# Tuning a minibinder against a Flavobacteriaceae N-acetyltransferase

Target N-acetyltransferase, possibly one domain of the protein: MNTNRLFFRNRTKELINKMLTYSTEEQMLFFGFSTKEQLISKLKRIKEALPKENVNYQIFDLIEKKNKIVIGSCGFHNWIKNHERSEIGYEIHKQYQNQGYMSEAIEKVINYGFQEMKLNRIEALIDPMNENSIRIITKYGFKQEGILRGHYKNNHEFEDSIMYSLLKSEYDFN

Starting 63-residue minibinder: SILDKFLPISRRVARLFIGSDEDLDSFMKDFSKAVREIDAESSLTQKEKVREFQRALNERLLR

Computed backbone of the complex, before any changes:
């Protein structure tokens, strides 16, 4: 799977479990991070997504074609197959943000979710202050369903999330 | 020194994608040659060399 500028590298559960035993330097090379802070944040999210409740997921590393550098990740977590729903997640390393890479990745991954994973519902949980993410997902027809008050605890403070969703029946393959 | 640190790390990362010892050894032989050529390039800073090492690794892993 690829786009005009991106290769998508499958990040399997087996690979992640092995990578988690690696040193900090090895993990930074695997993800393409330039700071330990980026790695710590990413590992926290991965470990939180590994609980027994998240039995299935489909995550891709994003590799920029021209330079062959890992620039982020995109895919699905909290995949509940019986209810045909999953939460889309994505991130682009700071130096590659605002260059259209995220839109390019999300567009391909949404199509993969509906066509290959046979999802009925794709969810997105977005920080209210993340105007770029809101713009991107509303461009693809996601609808706001509400605000999850106090959804995350970061640095001893609680943060809200906006719940967005897109149904298969609403998705325009054109 | 930078090579002495980078090559073992790269082998461990490449192992995640290459299961056979023979294939991994062949991969590392080719990759090591590329990294040594980049390291010898006097026009690159250390930061630029590390970026080129990462590029060379990912390029080969995508083949």
């Amino acid at each position: 799977m690829n786009t005009n500028r991106l290769f998508f590298r499958n990040r399997t559960k087996e690979l992640i479990n092995k990578m988690l035993t690696y040193s900090t330097e090895e993990q930074m090379l695997f993800f393409g991070f330039s700071t330990k802070e980026q790695l710590i944040s990413k590992l926290k999210r991965i470990k939180e997504a590994l609980p027994k409740e998240n039995v299935n997921y489909q995550i891709f590393d994003l590799i920029e074609k021209k330079n062959k550098i890992v620039i982020g990740s995109c895919g699905f977590h909290n995949w509940i197959k019986n209810h045909e729903r999953s939460e889309i997640g994505y991130e682009i390393h700071k130096q590659y943000q605002n260059q259209g890479y995220m839109s390019e990745a999300i567009e391909k991954v949404i199509n993969y979710g509906f066509q290959e994973m046979k999802l009925n519902r794709i969810e997105a949980l977005i920080d209210p202050m993340n105007e770029n993410s809101i713009r991107i997902i509303t461009k693809y027809g996601f609808k706001q369903e509400g605000i999850l008050r106090g959804h995350y605890k970061n640095n001893h403070e609680f943060e809200d999330s906006i719940m967005y969703s897109l149904l298969k029946s609403e998705y325009d393959f054109n | 020194s930078i090579l002495d640190k980078f090559l073992p790390i790269s082998r461990r990362v490449a192992r995640l994608f290459i299961g056979s010892d023979e294939d991994l050894d062949s991969f590392m032989k080719d990759f090591s040659k590329a990294v040594r050529e980049i390291d010898a390039e006097s026009s690159l800073t250390q930061k630029e060399k590390v970026r080129e090492f990462q590029r060379a690794l990912n390029e080969r892993l995508l083949r």

The binder's first helix lies against a helical target patch, where Leu15, Met19, Tyr22, Leu29 and Phe30 sit beside acidic Glu25 and Glu26. Its third helix reaches target Phe7, Ile63, Asn67 and Lys68. All structures and binding effects here are computed predictions, not measurements. Mutations are always in the binder, and each round starts from the current lead, the best design so far.

## Round 1: Position 55

With serine in place of Arg55, the binder is predicted to outperform the starting design. Arginine rests against target Asn67 and Lys68, whereas serine hydrogen-bonds to the Asn67 backbone. A short hydroxyl side chain probably suits this spot better than a long cation beside a lysine. The mutation carries forward.

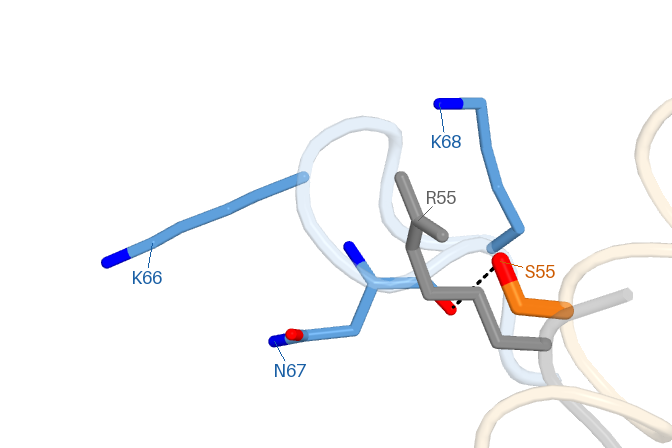
Serine (orange) in place of Arg55 (gray), with target Lys66, Asn67 and Lys68 in blue. In every panel, a dashed line is a polar contact in that particular model; only those that persist from model to model count as bonds in the text.

## Round 2: Position 12

Aspartate in place of Arg12 sharply reduces predicted affinity. Arginine packs against target Tyr22 and Glu26, with a backbone hydrogen bond to the former and a salt bridge to the latter. The variant cannot be placed reliably, but a short acid would plausibly lose packing and repel Glu26.

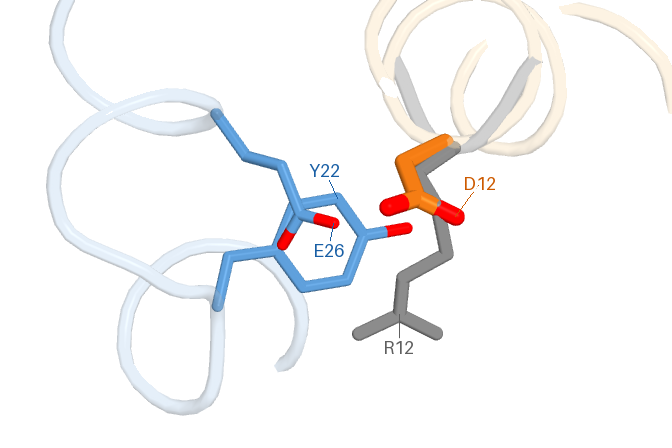
Aspartate in place of Arg12, overlaid on the lead's pose beside target Tyr22 and Glu26.

## Round 3: Positions 12, 57 and 62

Modelled binding with threonine in place of Arg12, phenylalanine in place of Leu57 and alanine in place of Leu62 is severely impaired. In the lead, Leu57 meets target Leu29, and Leu62 covers target Phe7 and Ile63. Shortening positions 12 and 62 could strip away packing, though no dependable complex emerges to show it.

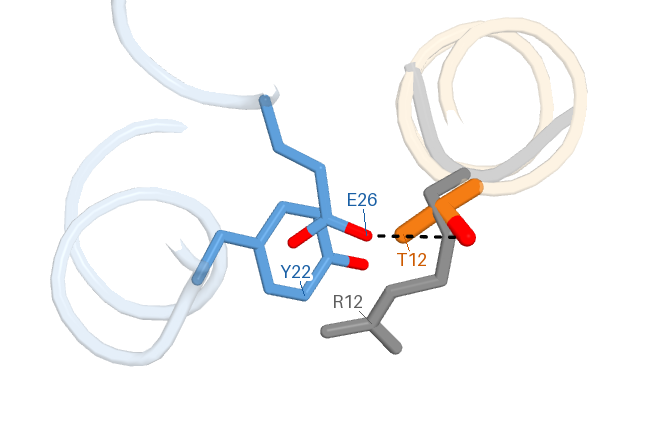
Threonine in place of Arg12, near target Tyr22 and Glu26.

## Round 4: Positions 16, 51, 59 and 62

Carrying tyrosine in place of Leu16, isoleucine in place of Arg51, lysine in place of Glu59 and phenylalanine in place of Leu62, the binder is expected to bind far worse. Its placement is uncertain. Tyrosine may crowd leucine's niche among target Leu15, Lys18, Met19, Tyr22 and Phe30, while the new lysine may repel target Lys68.

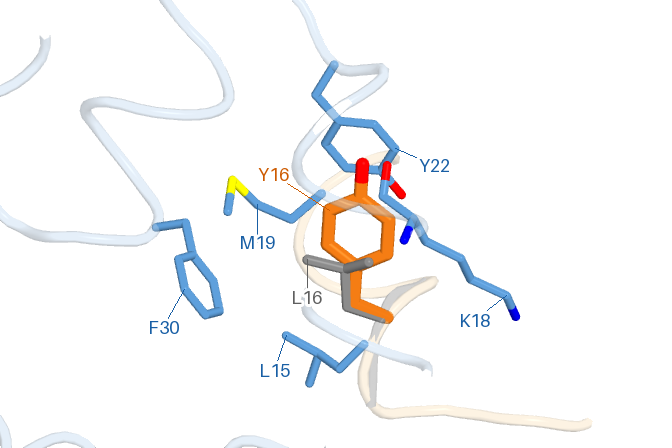
Tyrosine in place of Leu16, overlaid on the lead's pose among target Leu15, Lys18, Met19, Tyr22 and Phe30.

## Round 5: Positions 10, 12 and 17

With alanine in place of Ser10, lysine in place of Arg12 and tyrosine in place of Phe17, the binder is predicted to underperform the current lead. Position 10 still grazes target Leu29. Lysine loses the salt bridge to target Glu26, and binder Val13 no longer packs there. Tyrosine hydrogen-bonds to target Arg9 but leaves target Phe30. Any of these losses could matter.

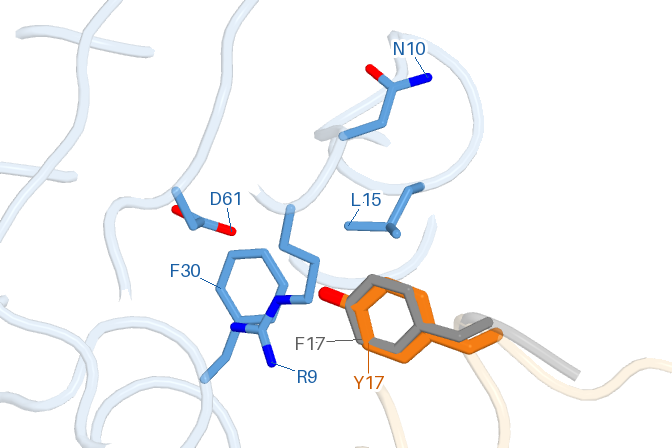
Tyrosine in place of Phe17, near target Arg9, Leu15 and Phe30.

## Round 6: Positions 5, 9, 51 and 59

Arginine in place of Lys5, valine in place of Ile9, phenylalanine in place of Arg51 and aspartate in place of Glu59 together enhance predicted affinity. The new arginine brushes target Glu25, and valine keeps isoleucine's contacts with target Glu25, Glu26 and Leu29. Phenylalanine lies against target Asn67 and Ile69, where its predecessor only grazes Asn67, and aspartate adds a salt bridge to target Lys68. Nonpolar packing and charge pairing may both contribute. All four carry forward.

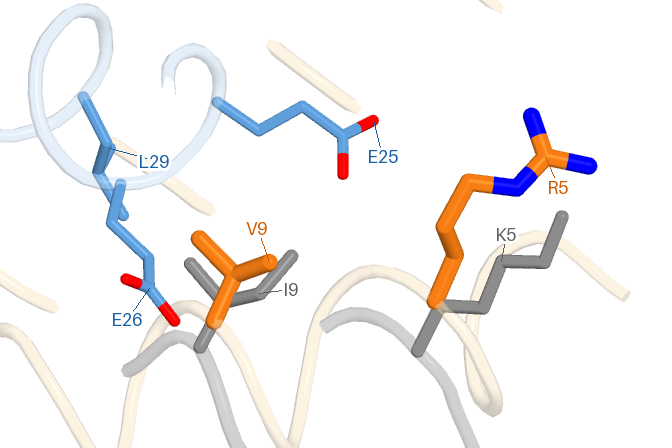
Valine in place of Ile9 and arginine in place of Lys5, near target Glu25, Glu26 and Leu29.

## Round 7: Positions 9, 12, 58 and 62

Computed binding with leucine in place of both Val9 and Asn58, and methionine in place of both Arg12 and Leu62, is badly impaired. No trustworthy arrangement results. Chemically, methionine cannot pair charges with target Glu26, and a leucine side chain cannot reproduce asparagine's hydrogen bond to the target Lys68 backbone.

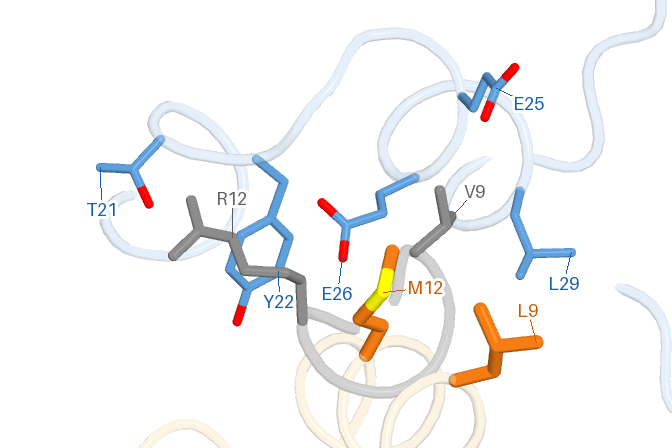
Methionine in place of Arg12 and leucine in place of Val9, near target Tyr22, Glu26 and Leu29.

## Round 8: Positions 10, 43 and 46

Carrying alanine in place of Ser10, glutamate in place of Ser43 and aspartate in place of Gln46, the binder has much weaker predicted binding. Position 10 still skims target Leu29, and the others make no lasting contact before or after. Binder Phe6 loses its packing against that leucine, suggesting an indirect effect.

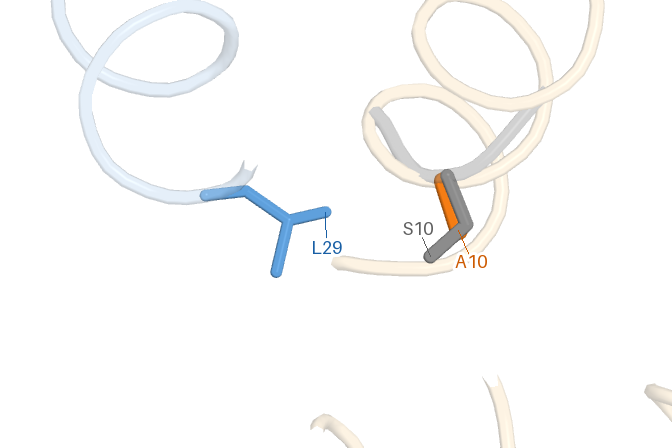
Alanine in place of Ser10, near target Leu29.

## Round 9: Position 54

With lysine in place of Gln54, the binder is predicted to fall far behind the current lead. Glutamine sits against target Leu29, whereas lysine only brushes target Leu29, Phe33, Lys68 and Ile69. Binder Phe6 also loses its hold on Leu29. A cation may fit poorly among these nonpolar and positive neighbours.

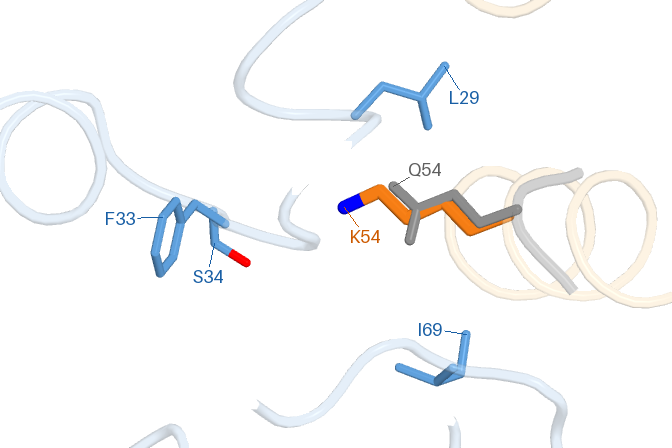
Lysine in place of Gln54, near target Leu29, Phe33 and Ile69.

## Round 10: Position 5

Glutamine in place of Arg5 greatly reduces modelled affinity. A glancing contact with target Glu25 disappears. Lost attraction to the acidic patch may contribute, but that contact hardly explains so large a drop.

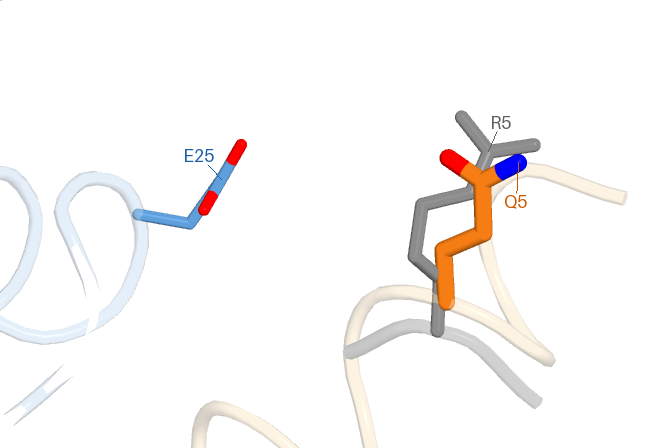
Glutamine in place of Arg5, near target Glu25.

## Round 11: Positions 2, 15 and 50

Predicted binding with glutamate in place of Ile2, glutamine in place of Arg15 and alanine in place of Val50 is improved. Positions 2 and 50 stay off the interface, and 15 still grazes target Tyr22. Binder Gln54 gains packing against target Ile69, perhaps through a subtle shift of the third helix. All three carry forward.

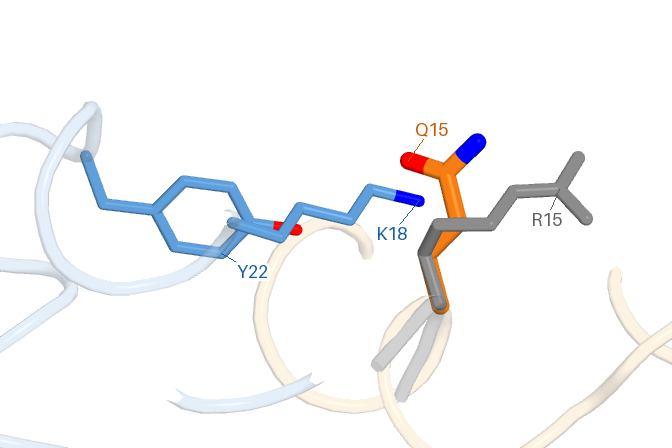
Glutamine in place of Arg15, near target Lys18 and Tyr22.

## Round 12: Positions 12, 55 and 58

Carrying valine in place of Arg12, threonine in place of Ser55 and aspartate in place of Asn58, the binder is expected to bind much more weakly. Its position is unresolved. Valine lacks arginine's reach and charge, threonine may crowd target Asn67, and aspartate lacks the amide donor for the target Lys68 backbone.

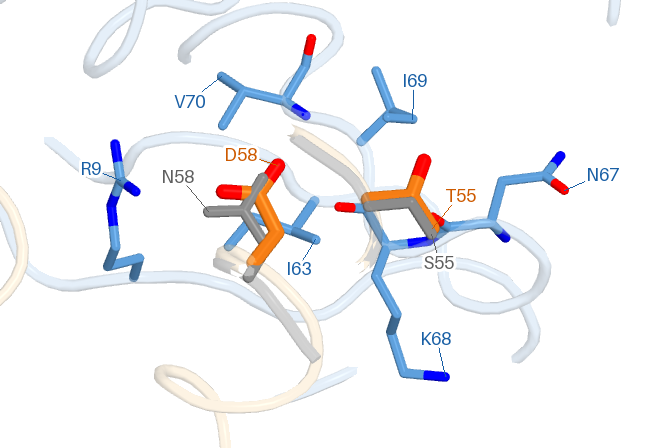
Aspartate in place of Asn58 and threonine in place of Ser55, overlaid on the lead's pose near target Asn67 and Lys68.

## Round 13: Positions 6, 12 and 55

With leucine in place of Phe6, methionine in place of Arg12 and alanine in place of Ser55, the binder is predicted to trail the current lead badly. Without a reliable complex, the suspects are altered packing at target Leu29, lost charge beside target Glu26 and the missing hydroxyl at target Asn67.

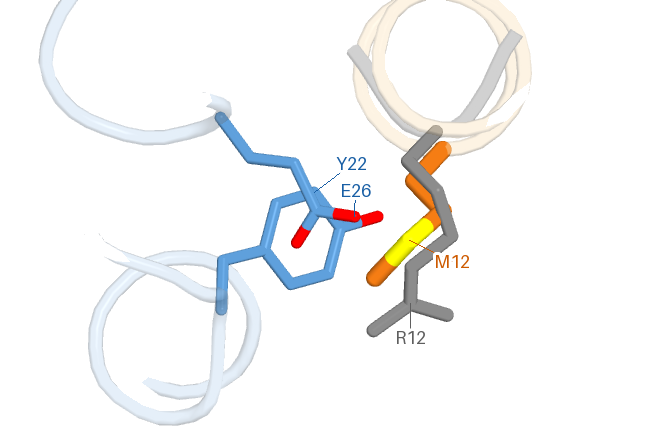
Methionine in place of Arg12, overlaid on the lead's pose beside target Tyr22 and Glu26.

## Round 14: Positions 12, 16, 17 and 51

Glutamine in place of Arg12, proline in place of Leu16, tryptophan in place of Phe17 and histidine in place of Phe51 together cut predicted affinity steeply. Each replaces an interface residue, and no convincing fit remains. Proline may distort the helix just where it meets target Leu15 and Phe30.

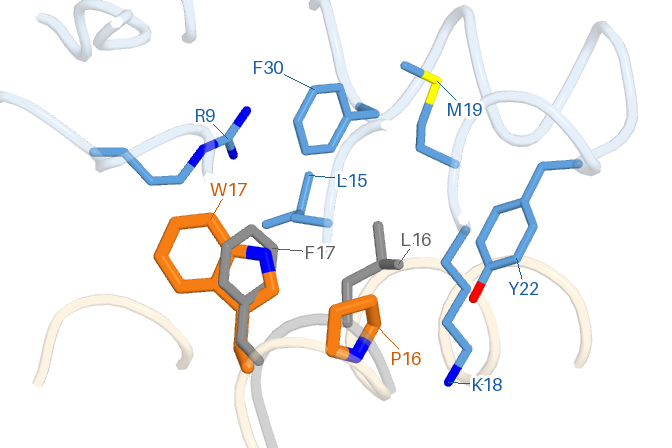
Proline in place of Leu16 and tryptophan in place of Phe17, overlaid on the lead's pose near target Arg9, Leu15, Met19 and Phe30.

## Round 15: Positions 51, 57 and 62

Modelled binding with isoleucine in place of Phe51, glutamine in place of Leu57 and proline in place of Leu62 is heavily impaired. The new contacts are uncertain. Plausible costs include losing the ring against target Ile69, adding polarity at target Leu29 and disturbing the helix end over target Phe7.

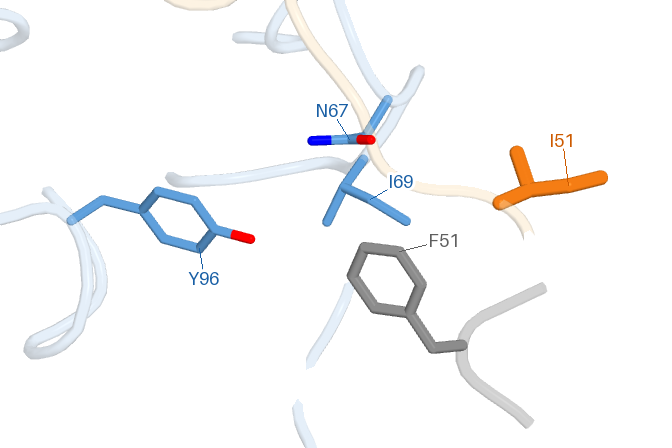
Isoleucine in place of Phe51, overlaid on the lead's pose near target Asn67, Ile69 and Tyr96.

## Round 16: Positions 8, 12 and 37

Carrying alanine in place of Pro8, lysine in place of Arg12 and lysine in place of Glu37, the binder is essentially unchanged in predicted binding. Positions 8 and 37 remain off the interface. Binder Lys12 keeps arginine's packing and backbone hydrogen bond without the salt bridge to target Glu26. A long cation may therefore suffice, unless the other mutations compensate. The current lead stays.

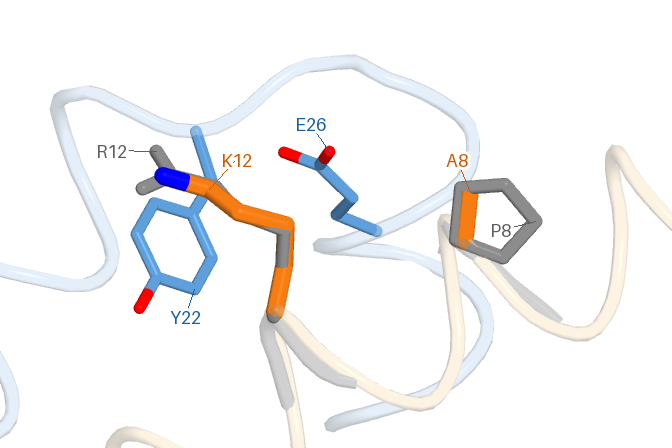
Lysine in place of Arg12 and alanine in place of Pro8, with target Tyr22 and Glu26.

## Round 17: Positions 9, 12 and 17

With alanine in place of Val9, lysine in place of Arg12 and tyrosine in place of Phe17, the binder is predicted to underperform the current lead. Alanine loses target Glu25 and Leu29, and the contact changes of round 5 recur. Since round 16 tolerates the lysine, tyrosine's trade of target Phe30 packing for a hydrogen bond is the likelier shared liability.

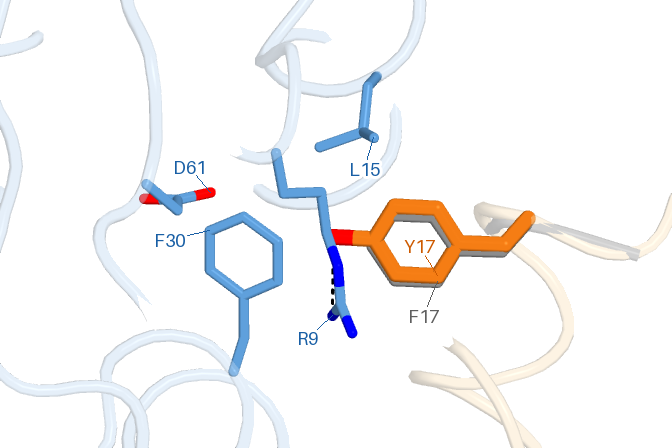
Tyrosine in place of Phe17, near target Arg9, Leu15, Phe30 and Asp61.

## Round 18: Positions 3, 10 and 43

Alanine in place of both Leu3 and Ser10, with glutamate in place of Ser43, enhances predicted affinity, and all three are kept. The contacts do not explain why: position 10 still only grazes target Leu29, and the others stay clear. Two of these mutations also appear in round 8, casting suspicion on binder Asp46 there, although the backgrounds differ.

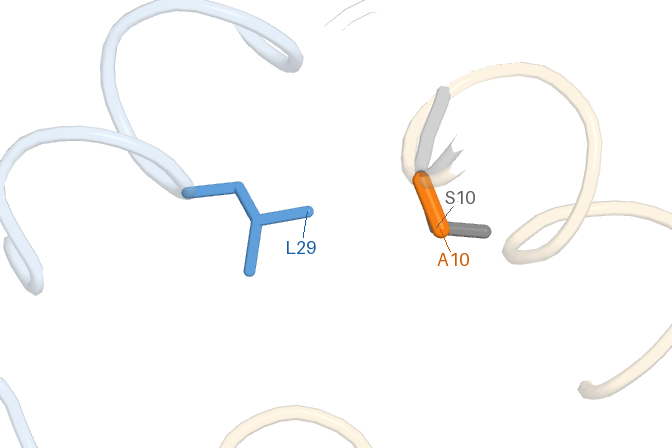
Alanine in place of Ser10, beside target Leu29.

## What this target wants

The best design combines rounds 1, 6, 11 and 18. It has a confidently modelled interface and is predicted to bind far better than the start.

Final sequence: SEADRFLPVARRVAQLFIGSDEDLDSFMKDFSKAVREIDAESELTQKEKAFEFQSALNDRLLR

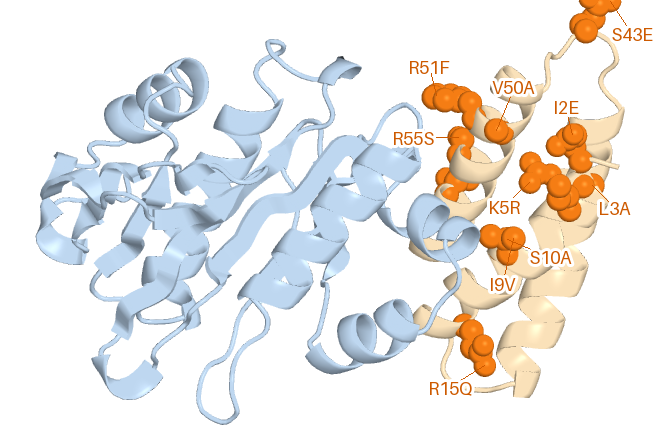
The final complex, with the target pale blue, the binder pale orange and side chains that differ from the start as orange spheres.

On the binder's first helix, the predictions favor a nonpolar face of Phe6, Val9, Val13, Leu16 and Phe17 over the patch around target Leu29 and Phe30. They also favor arginine at 5 and a long cation at 12, facing target Glu25 and Glu26.

On the third helix, they favor binder Phe51, Leu57 and Leu62 for packing, with neutral Gln54 against target Leu29 and Ile69. Binder Ser55 and Asn58 supply compact hydrogen-bond donors for the target backbone, and Asp59 pairs with target Lys68.

The clearest things to avoid are aspartate at 12, lysine at 54 and glutamine at 5, each predicted to be very costly alone. Uncharged residues at 12, tyrosine at 16 or 17, replacing Asn58 and prolines in the contacting helices also look unfavorable, but that evidence comes only from combined mutations.